# Side-chain swaps in a minibinder for a host attachment protein

The target was the host attachment protein from Hyphomicrobiales, or possibly one domain of it.

Target sequence: MPNADKANRLVLVCDGAKALLLADSGIAPKPRLKVLETITAPSAPTSQLGTDRPGRVHESKGVSRSAVEATDLHAIAEAEFLRRLADRLAELVQSGTGRILIVAPPKALGTLREAMSAQVKAVVDGELAKDLVKLPVDEIERHIAA

Starting minibinder: MKSREERIRELRELKEAVERRLEAVRRAYVRMAEENGEPSDAIWALHIRIGSLLWDMIYALEEEIEELEAQ

A model of the two together, with the target as the first chain:
Amino acid sequence: MPNADKANRLVLVCDGAKALLLADSGIAPKPRLKVLETITAPSAPTSQLGTDRPGRVHESKGVSRSAVEATDLHAIAEAEFLRRLADRLAELVQSGTGRILIVAPPKALGTLREAMSAQVKAVVDGELAKDLVKLPVDEIERHIAA
Amino acid sequence: MKSREERIRELRELKEAVERRLEAVRRAYVRMAEENGEPSDAIWALHIRIGSLLWDMIYALEEEIEELEAQ
């Protein structure tokens, strides 16, 4: 089957909070993407209530500590989200996905690389260091075609 | 002069050989990562490029086969 059944390239487009998993049934250099799954990070944890406003204690080292703590929580949440994506990729590779393109901002690419298994990494054959997840699919296709 | 069918067979054989090379490259990457830990950035970038080039050849061969089959 040359169309959807030949869509053996999986495309992951993400940032630290949202991901699109897409099937690519196109023939290089012209991708043809269809959304398979949308994954979003969960709502902010309860612990961020009352700390959403680190500027309230801005006067002292406490403000710096509060801003660092909020940054640590966002970084932890982003890493957990990207690890969840890596686990999802492992599931898809185990069920037969033979080729992966990853599209994400540079920091997210690095975190994904740390989180992905060797088996997943072995089938990655493209990276694009761009933040495209908020774009319509036809715009994503244009950036990938380039 | 080769027949259309013979040309298709030879292209399929070449495509299968390229697919075997792709699998060998993938197995080598997994083995290196499991035995030695995360490969360097340079090895990672080359692994991606090699996979991409081998897939480009596979797709080009598929296109040529499909074109001959449509005759």
């Amino acid at each position: 089957m040359p169309n959807a059944d030949k869509a053996n390239r999986l495309v992951l487009v993400c940032d630290g909070a949202k991901a699109l998993l897409l099937a690519d049934s196109g023939i290089a250099p012209k991708p043809r993407l269809k959304v398979l799954e949308t994954i979003t990070a969960p709502s902010a944890p309860t612990s961020q209530l009352g700390t959403d406003r680190p500027g309230r204690v801005h006067e002292s080292k406490g403000v710096s500590r509060s801003a660092v703590e909020a940054t640590d929580l966002h970084a932890i949440a982003e890493a957990e989200f990207l690890r969840r994506l890596a686990d999802r990729l492992a599931e898809l590779v185990q069920s037969g996905t033979g080729r992966i393109l990853i599209v994400a901002p540079p920091k997210a690419l690095g975190t994904l690389r740390e989180a992905m298994s060797a088996q997943v990494k072995a089938v990655v054959d493209g990276e694009l260091a761009k933040d495209l997840v908020k774009l319509p699919v036809d715009e994503i296709e244009r950036h990938i075609a380039a | 002069m080769k027949s259309r069918e013979e040309r298709i067979r030879e292209l399929r054989e070449l495509k299968e050989a390229v697919e075997r090379r792709l699998e060998a490259v993938r197995r080598a990457y997994v083995r290196m990562a499991e035995e030695n830990g995360e490969p360097s950035d340079a090895i990672w970038a080359l692994h991606i490029r090699i996979g991409s080039l081998l897939w480009d050849m596979i797709y080009a061969l598929e296109e040529e086969i499909e074109e001959l089959e449509a005759q």

Every structure and every effect on binding described here was predicted by computation, and none was measured.

## Round 1: W44Y+G51V

W44Y+G51V, both in binder helix 2, was expected to enhance affinity. Like the tryptophan, Y44 lay against target R113, K121 and E127 and hydrogen-bonded to E127, though it no longer reached V124. G51 had only grazed target D125, whereas valine packed against it, plausibly filling a gap while steadying the helix. Elsewhere, binder E38 and P39 lost their polar links to target R113, and target A118 passed from binder V30 to Y29. Neither swap could be credited alone, and together they became the current lead.

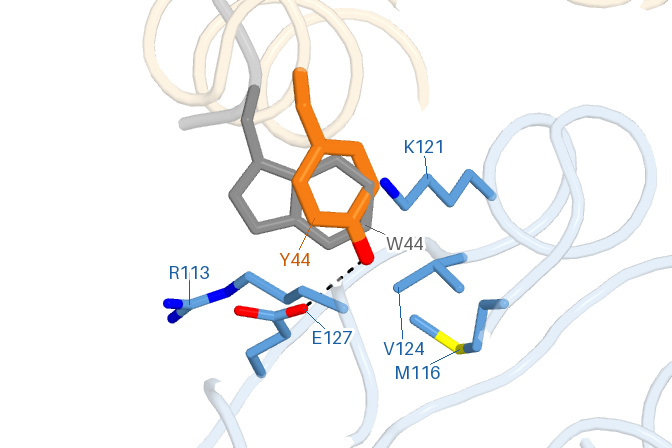
W44Y beside target R113, K121, V124 and E127, with the old side chain gray, the new one orange and target residues blue. Dashes in these pictures mark polar contacts in a single prediction; the text follows the consensus of the predictions, so the two can differ.

## Round 2: V51E+Y59R+E62R

V51E+Y59R+E62R came out far behind in the prediction, with no reliable placement on the target. Charge repulsion was a possible cause: glutamate replaced the valine resting on target D125, and arginine replaced the tyrosine hydrogen-bonded to target R99. Binder E62 had merely brushed target D5.

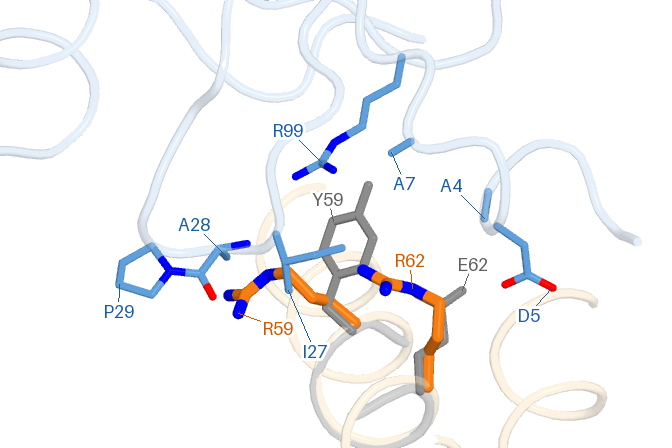
Y59R and E62R overlaid on the earlier pose, near target D5, A28 and R99.

## Round 3: E34F+I58Y

E34F+I58Y left predicted affinity about the same, and the lead stood. Neither aromatic ring found a surface to cover: F34 gave up a faint contact with target Q119, and Y58 only skimmed target N3. Binder R26 also lost its hydrogen bond to the backbone of target G98, at no evident cost.

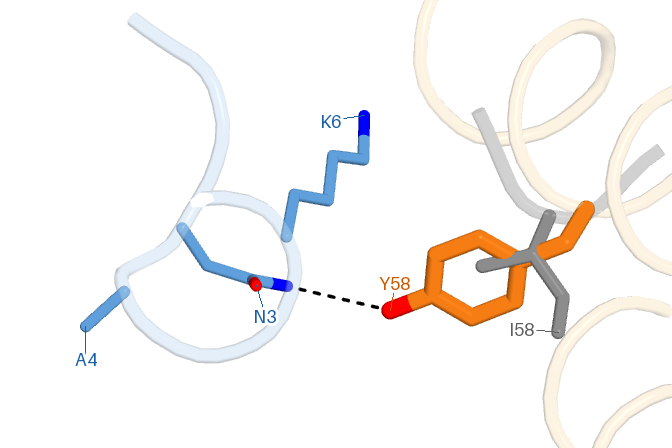
I58Y near target N3, A4 and K6.

## Round 4: Y29S+W55Q

Y29S+W55Q was predicted to weaken binding greatly. Y29, in binder helix 1, had covered A118, K121 and A122 on a target helix, while serine scarcely reached A122. W55, in helix 2, had spanned target R99 and D125, but glutamine kept only R99. New contacts from binder R26 and I48 apparently could not make up for the two broad rings.

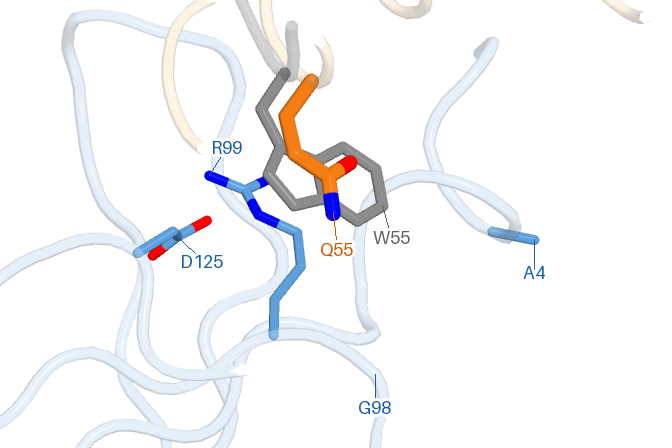
W55Q with target A4, G98, R99 and D125.

## Round 5: E38R+I48L+E62L

E38R+I48L+E62L was expected to reduce affinity. E38, in the loop between the binder's helices, had formed a salt bridge with target K121. Arginine found hydrogen bonds to the backbone of target R113 and E114, but brought positive charge close to K121, a likely penalty. L48 kept the isoleucine's partners, and L62 had no lasting contact.

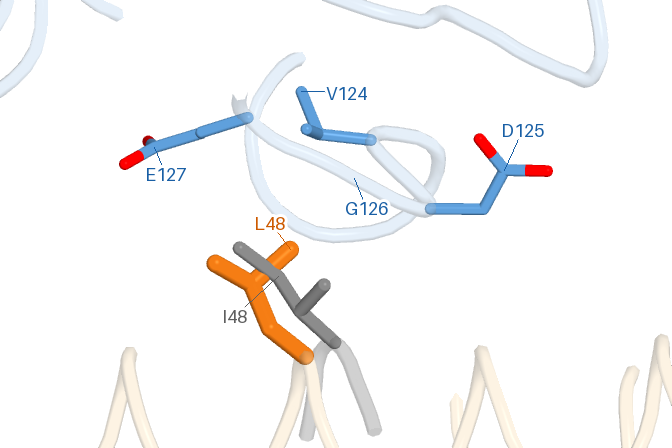
I48L beside target V124, D125, G126 and E127.

## Round 6: A33K+E38H

With A33K+E38H, the design came out behind in the prediction. K33 packed against target A118, which the alanine had hardly reached, but H38 made no persistent contact. The K121 salt bridge was gone again, suggesting that it mattered.

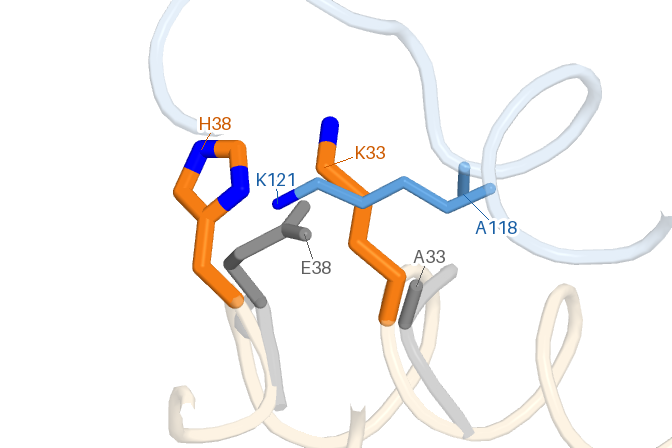
A33K and E38H near target A118 and K121.

## Round 7: R26V+I48V+Y59N

R26V+I48V+Y59N was predicted to strengthen binding. V26, in helix 1, gave up the arginine's hold on target G98 but kept the nonpolar contact with A122 and V123. V48 stayed on target V124 and D125 and exchanged E127 for G126. N59 lost the tyrosine's hydrogen bond and packing with target R99.

Smaller side chains may have let the helices seat more comfortably, although the contacts did not clearly explain the gain or single out a swap. This variant became the current lead.

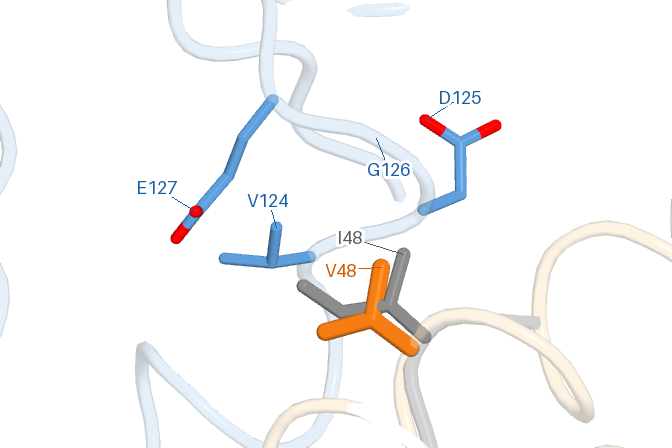
I48V against target V124, D125, G126 and E127.

## Round 8: E63V+E66H

E63V+E66H made no appreciable difference to predicted binding and was not kept. These positions, late in helix 2, were peripheral: V63 only brushed target I27 and A28, and H66 lost a marginal contact with I27.

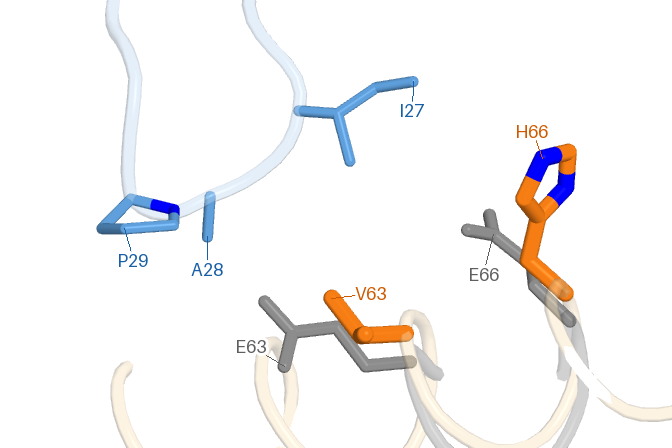
E63V and E66H near target I27, A28 and P29.

## Round 9: Y44E+H47E

Y44E+H47E was expected to reduce affinity sharply. It removed the Y44 contacts along with H47, which had rested on target A122 and hydrogen-bonded to its backbone. Glutamate could neither supply a ring nor ordinarily donate a hydrogen bond, and at position 44 it would have faced acidic target E127. The binder shifted to another pose, where the glutamates only grazed target R32 and V35.

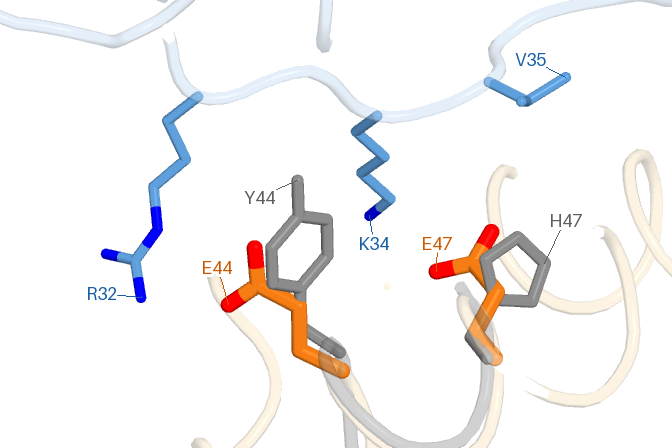
Y44E and H47E near target R32, K34 and V35, with the earlier binder overlaid on the new pose.

## Round 10: E19L+E34K+E63D

E19L+E34K+E63D came out about level in the prediction, leaving the lead in place. L19 packed on target A4 as the glutamate had, so that contact seemed not to need a charge. Binder K34 and D63 lost only glancing contacts with target Q119 and A28.

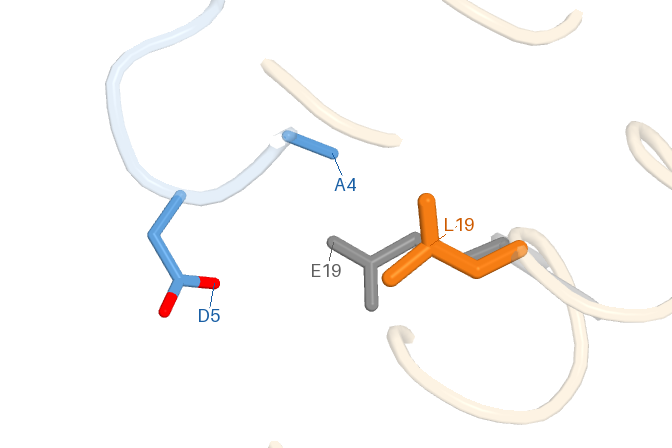
E19L beside target A4 and D5.

## Round 11: E23R+W55L+N59G

E23R+W55L+N59G was predicted to weaken binding. L55 still met target A4, R99 and D125, but probably covered them less fully than tryptophan. G59 lost a light contact with R99 and may have loosened helix 2, while R23 hardly reached target M1.

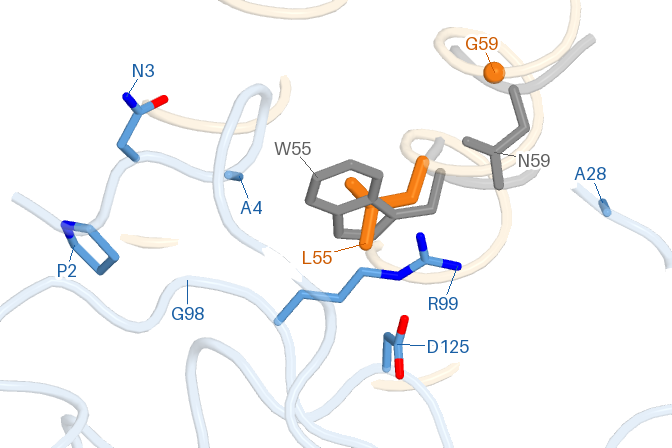
W55L and N59G with target A4, R99 and D125.

## Round 12: V26F+Y29E

For V26F+Y29E, a large drop in affinity was expected, and no dependable pose emerged. Phenylalanine may have crowded the valine's place on target A122 and V123. Glutamate, despite the nearby target K121, was presumably a poor substitute for the Y29 ring over A118 and A122.

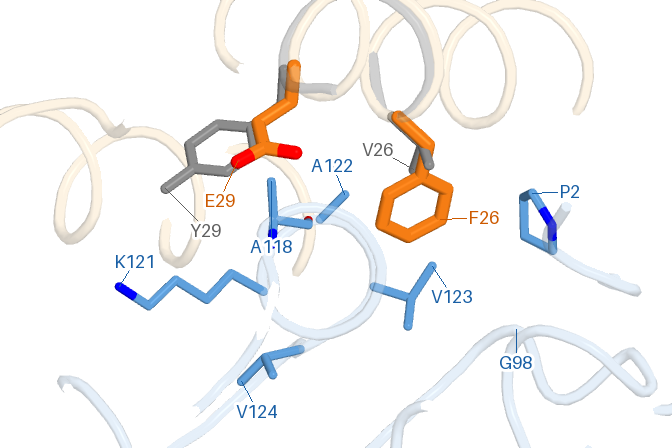
V26F and Y29E overlaid on the earlier pose, with target A118, K121, A122 and V123.

## Round 13: H47L+V51I+W55Q

H47L+V51I+W55Q fell far behind in the prediction, and its placement was uncertain. Leucine could not reproduce the H47 hydrogen bond to target A122, isoleucine added bulk beside target D125, and glutamine removed the ring spanning target A4, R99 and D125. Any of these could have contributed.

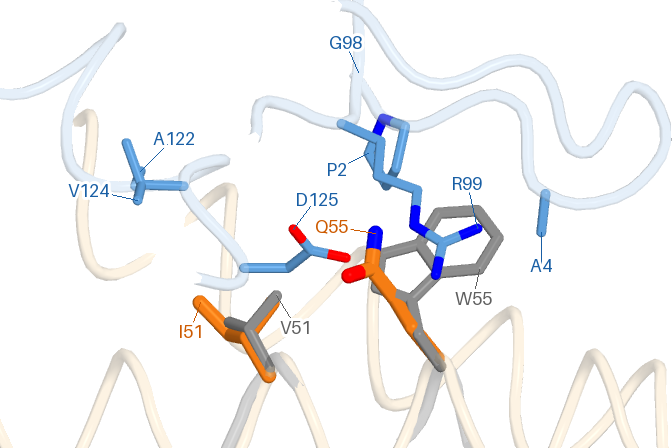
W55Q and V51I overlaid on the earlier pose, near target A4, R99 and D125.

## Round 14: Y29E+E38D+N59H

Y29E+E38D+N59H was predicted to weaken binding substantially. The binder adopted a different pose, with E29 making no stable contact, D38 pairing with target K34 instead of K121, and H59 lying against target K134. These contacts probably followed from the move and said little about the original site.

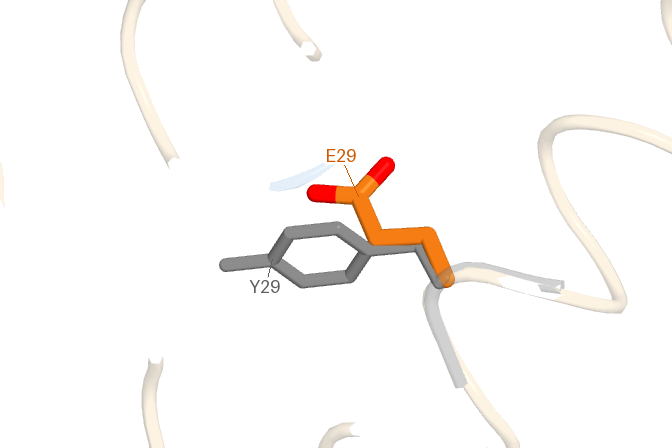
Y29E with the earlier binder overlaid on the new pose and no target residue close enough to draw.

## Round 15: E19D+Y29M+V48I

E19D+Y29M+V48I was expected to reduce affinity severely and gave no trustworthy pose. D19 shortened a side chain that had met target A4, and I48 restored a residue tolerated in earlier designs. The likeliest cause was that flexible methionine could not match the flat Y29 ring on the target helix.

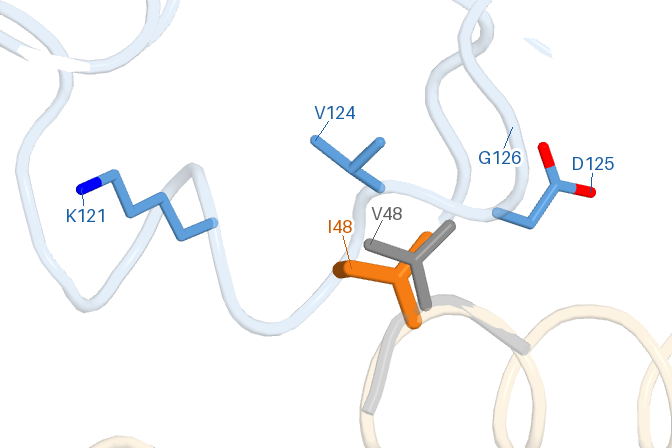
V48I overlaid on the earlier pose, beside target V124, D125 and G126.

## Round 16: E23I+V48T

The prediction put E23I+V48T behind the current lead. Binder position 23 stayed clear of the target, and T48 retained the valine's contacts with target V124, D125 and G126. Since the two side chains are similar in shape, partly burying a hydroxyl may have been the cost, though E23I was not tested alone.

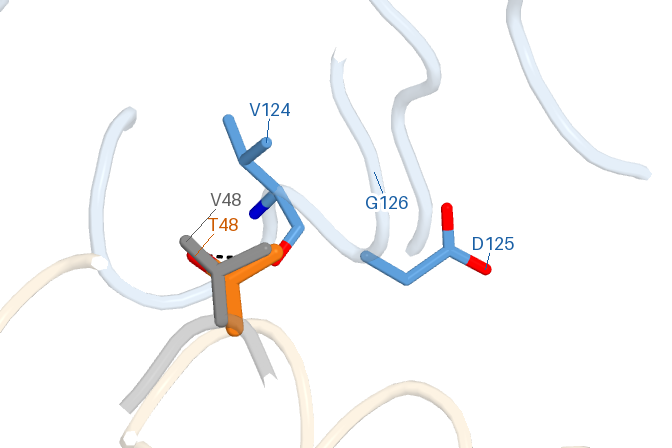
V48T against target V124, D125 and G126.

## Round 17: E19D+Y29L+E34Q

E19D+Y29L+E34Q was predicted to weaken binding greatly, again without a reliable pose. Binder position 34 had already tolerated other residues, which pointed to D19 near target A4 or, more probably, L29. Leucine, though hydrophobic, apparently could not replace tyrosine across target A118, K121 and A122.

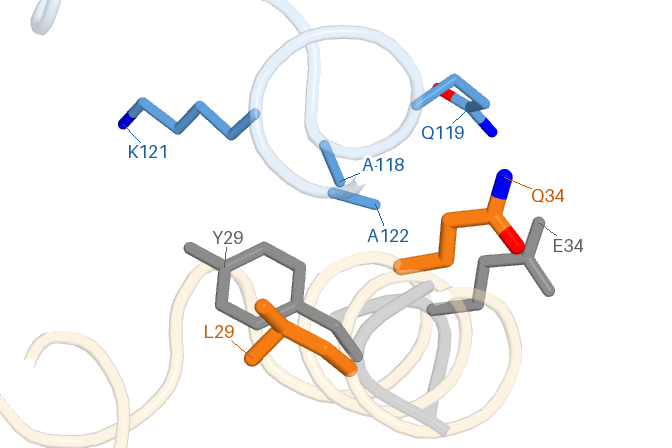
Y29L and E34Q overlaid on the earlier pose, with target A118, Q119, K121 and A122.

## The resulting design

The best design was the lead from round 7, carrying R26V+W44Y+I48V+G51V+Y59N. It came out far ahead of the start in the prediction, with a confidently modelled interface.

Final minibinder: MKSREERIRELRELKEAVERRLEAVVRAYVRMAEENGEPSDAIYALHVRIVSLLWDMINALEEEIEELEAQ

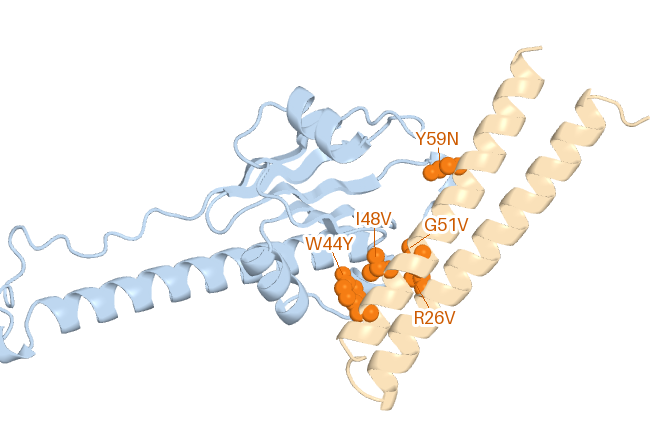
The whole final complex, with the target pale blue, the binder pale orange and side chains that differ from the start as orange spheres.

## What the target asks of a binder

The predictions favored rings at four binder positions: Y29 over target A118, K121 and A122; Y44 against R113 and K121, hydrogen-bonded to E127; H47 hydrogen-bonded to the A122 backbone; and W55 across A4, R99 and D125. Every variant that replaced Y29, Y44, H47 or W55 fell far behind, or plainly behind for W55L, although other swaps always came along.

Between these rings, the predictions favored compact nonpolar side chains, with V26 on target A122 and V123 and with V48 and V51 on the V124–G126 loop. They also favored glutamate at binder position 38, paired with target K121. Binder positions 34, 63 and 66 tolerated change. The swaps to avoid appeared to be those that removed a ring, added bulk or polarity at the valines, or placed like charges beside target R99, K121, D125 or E127.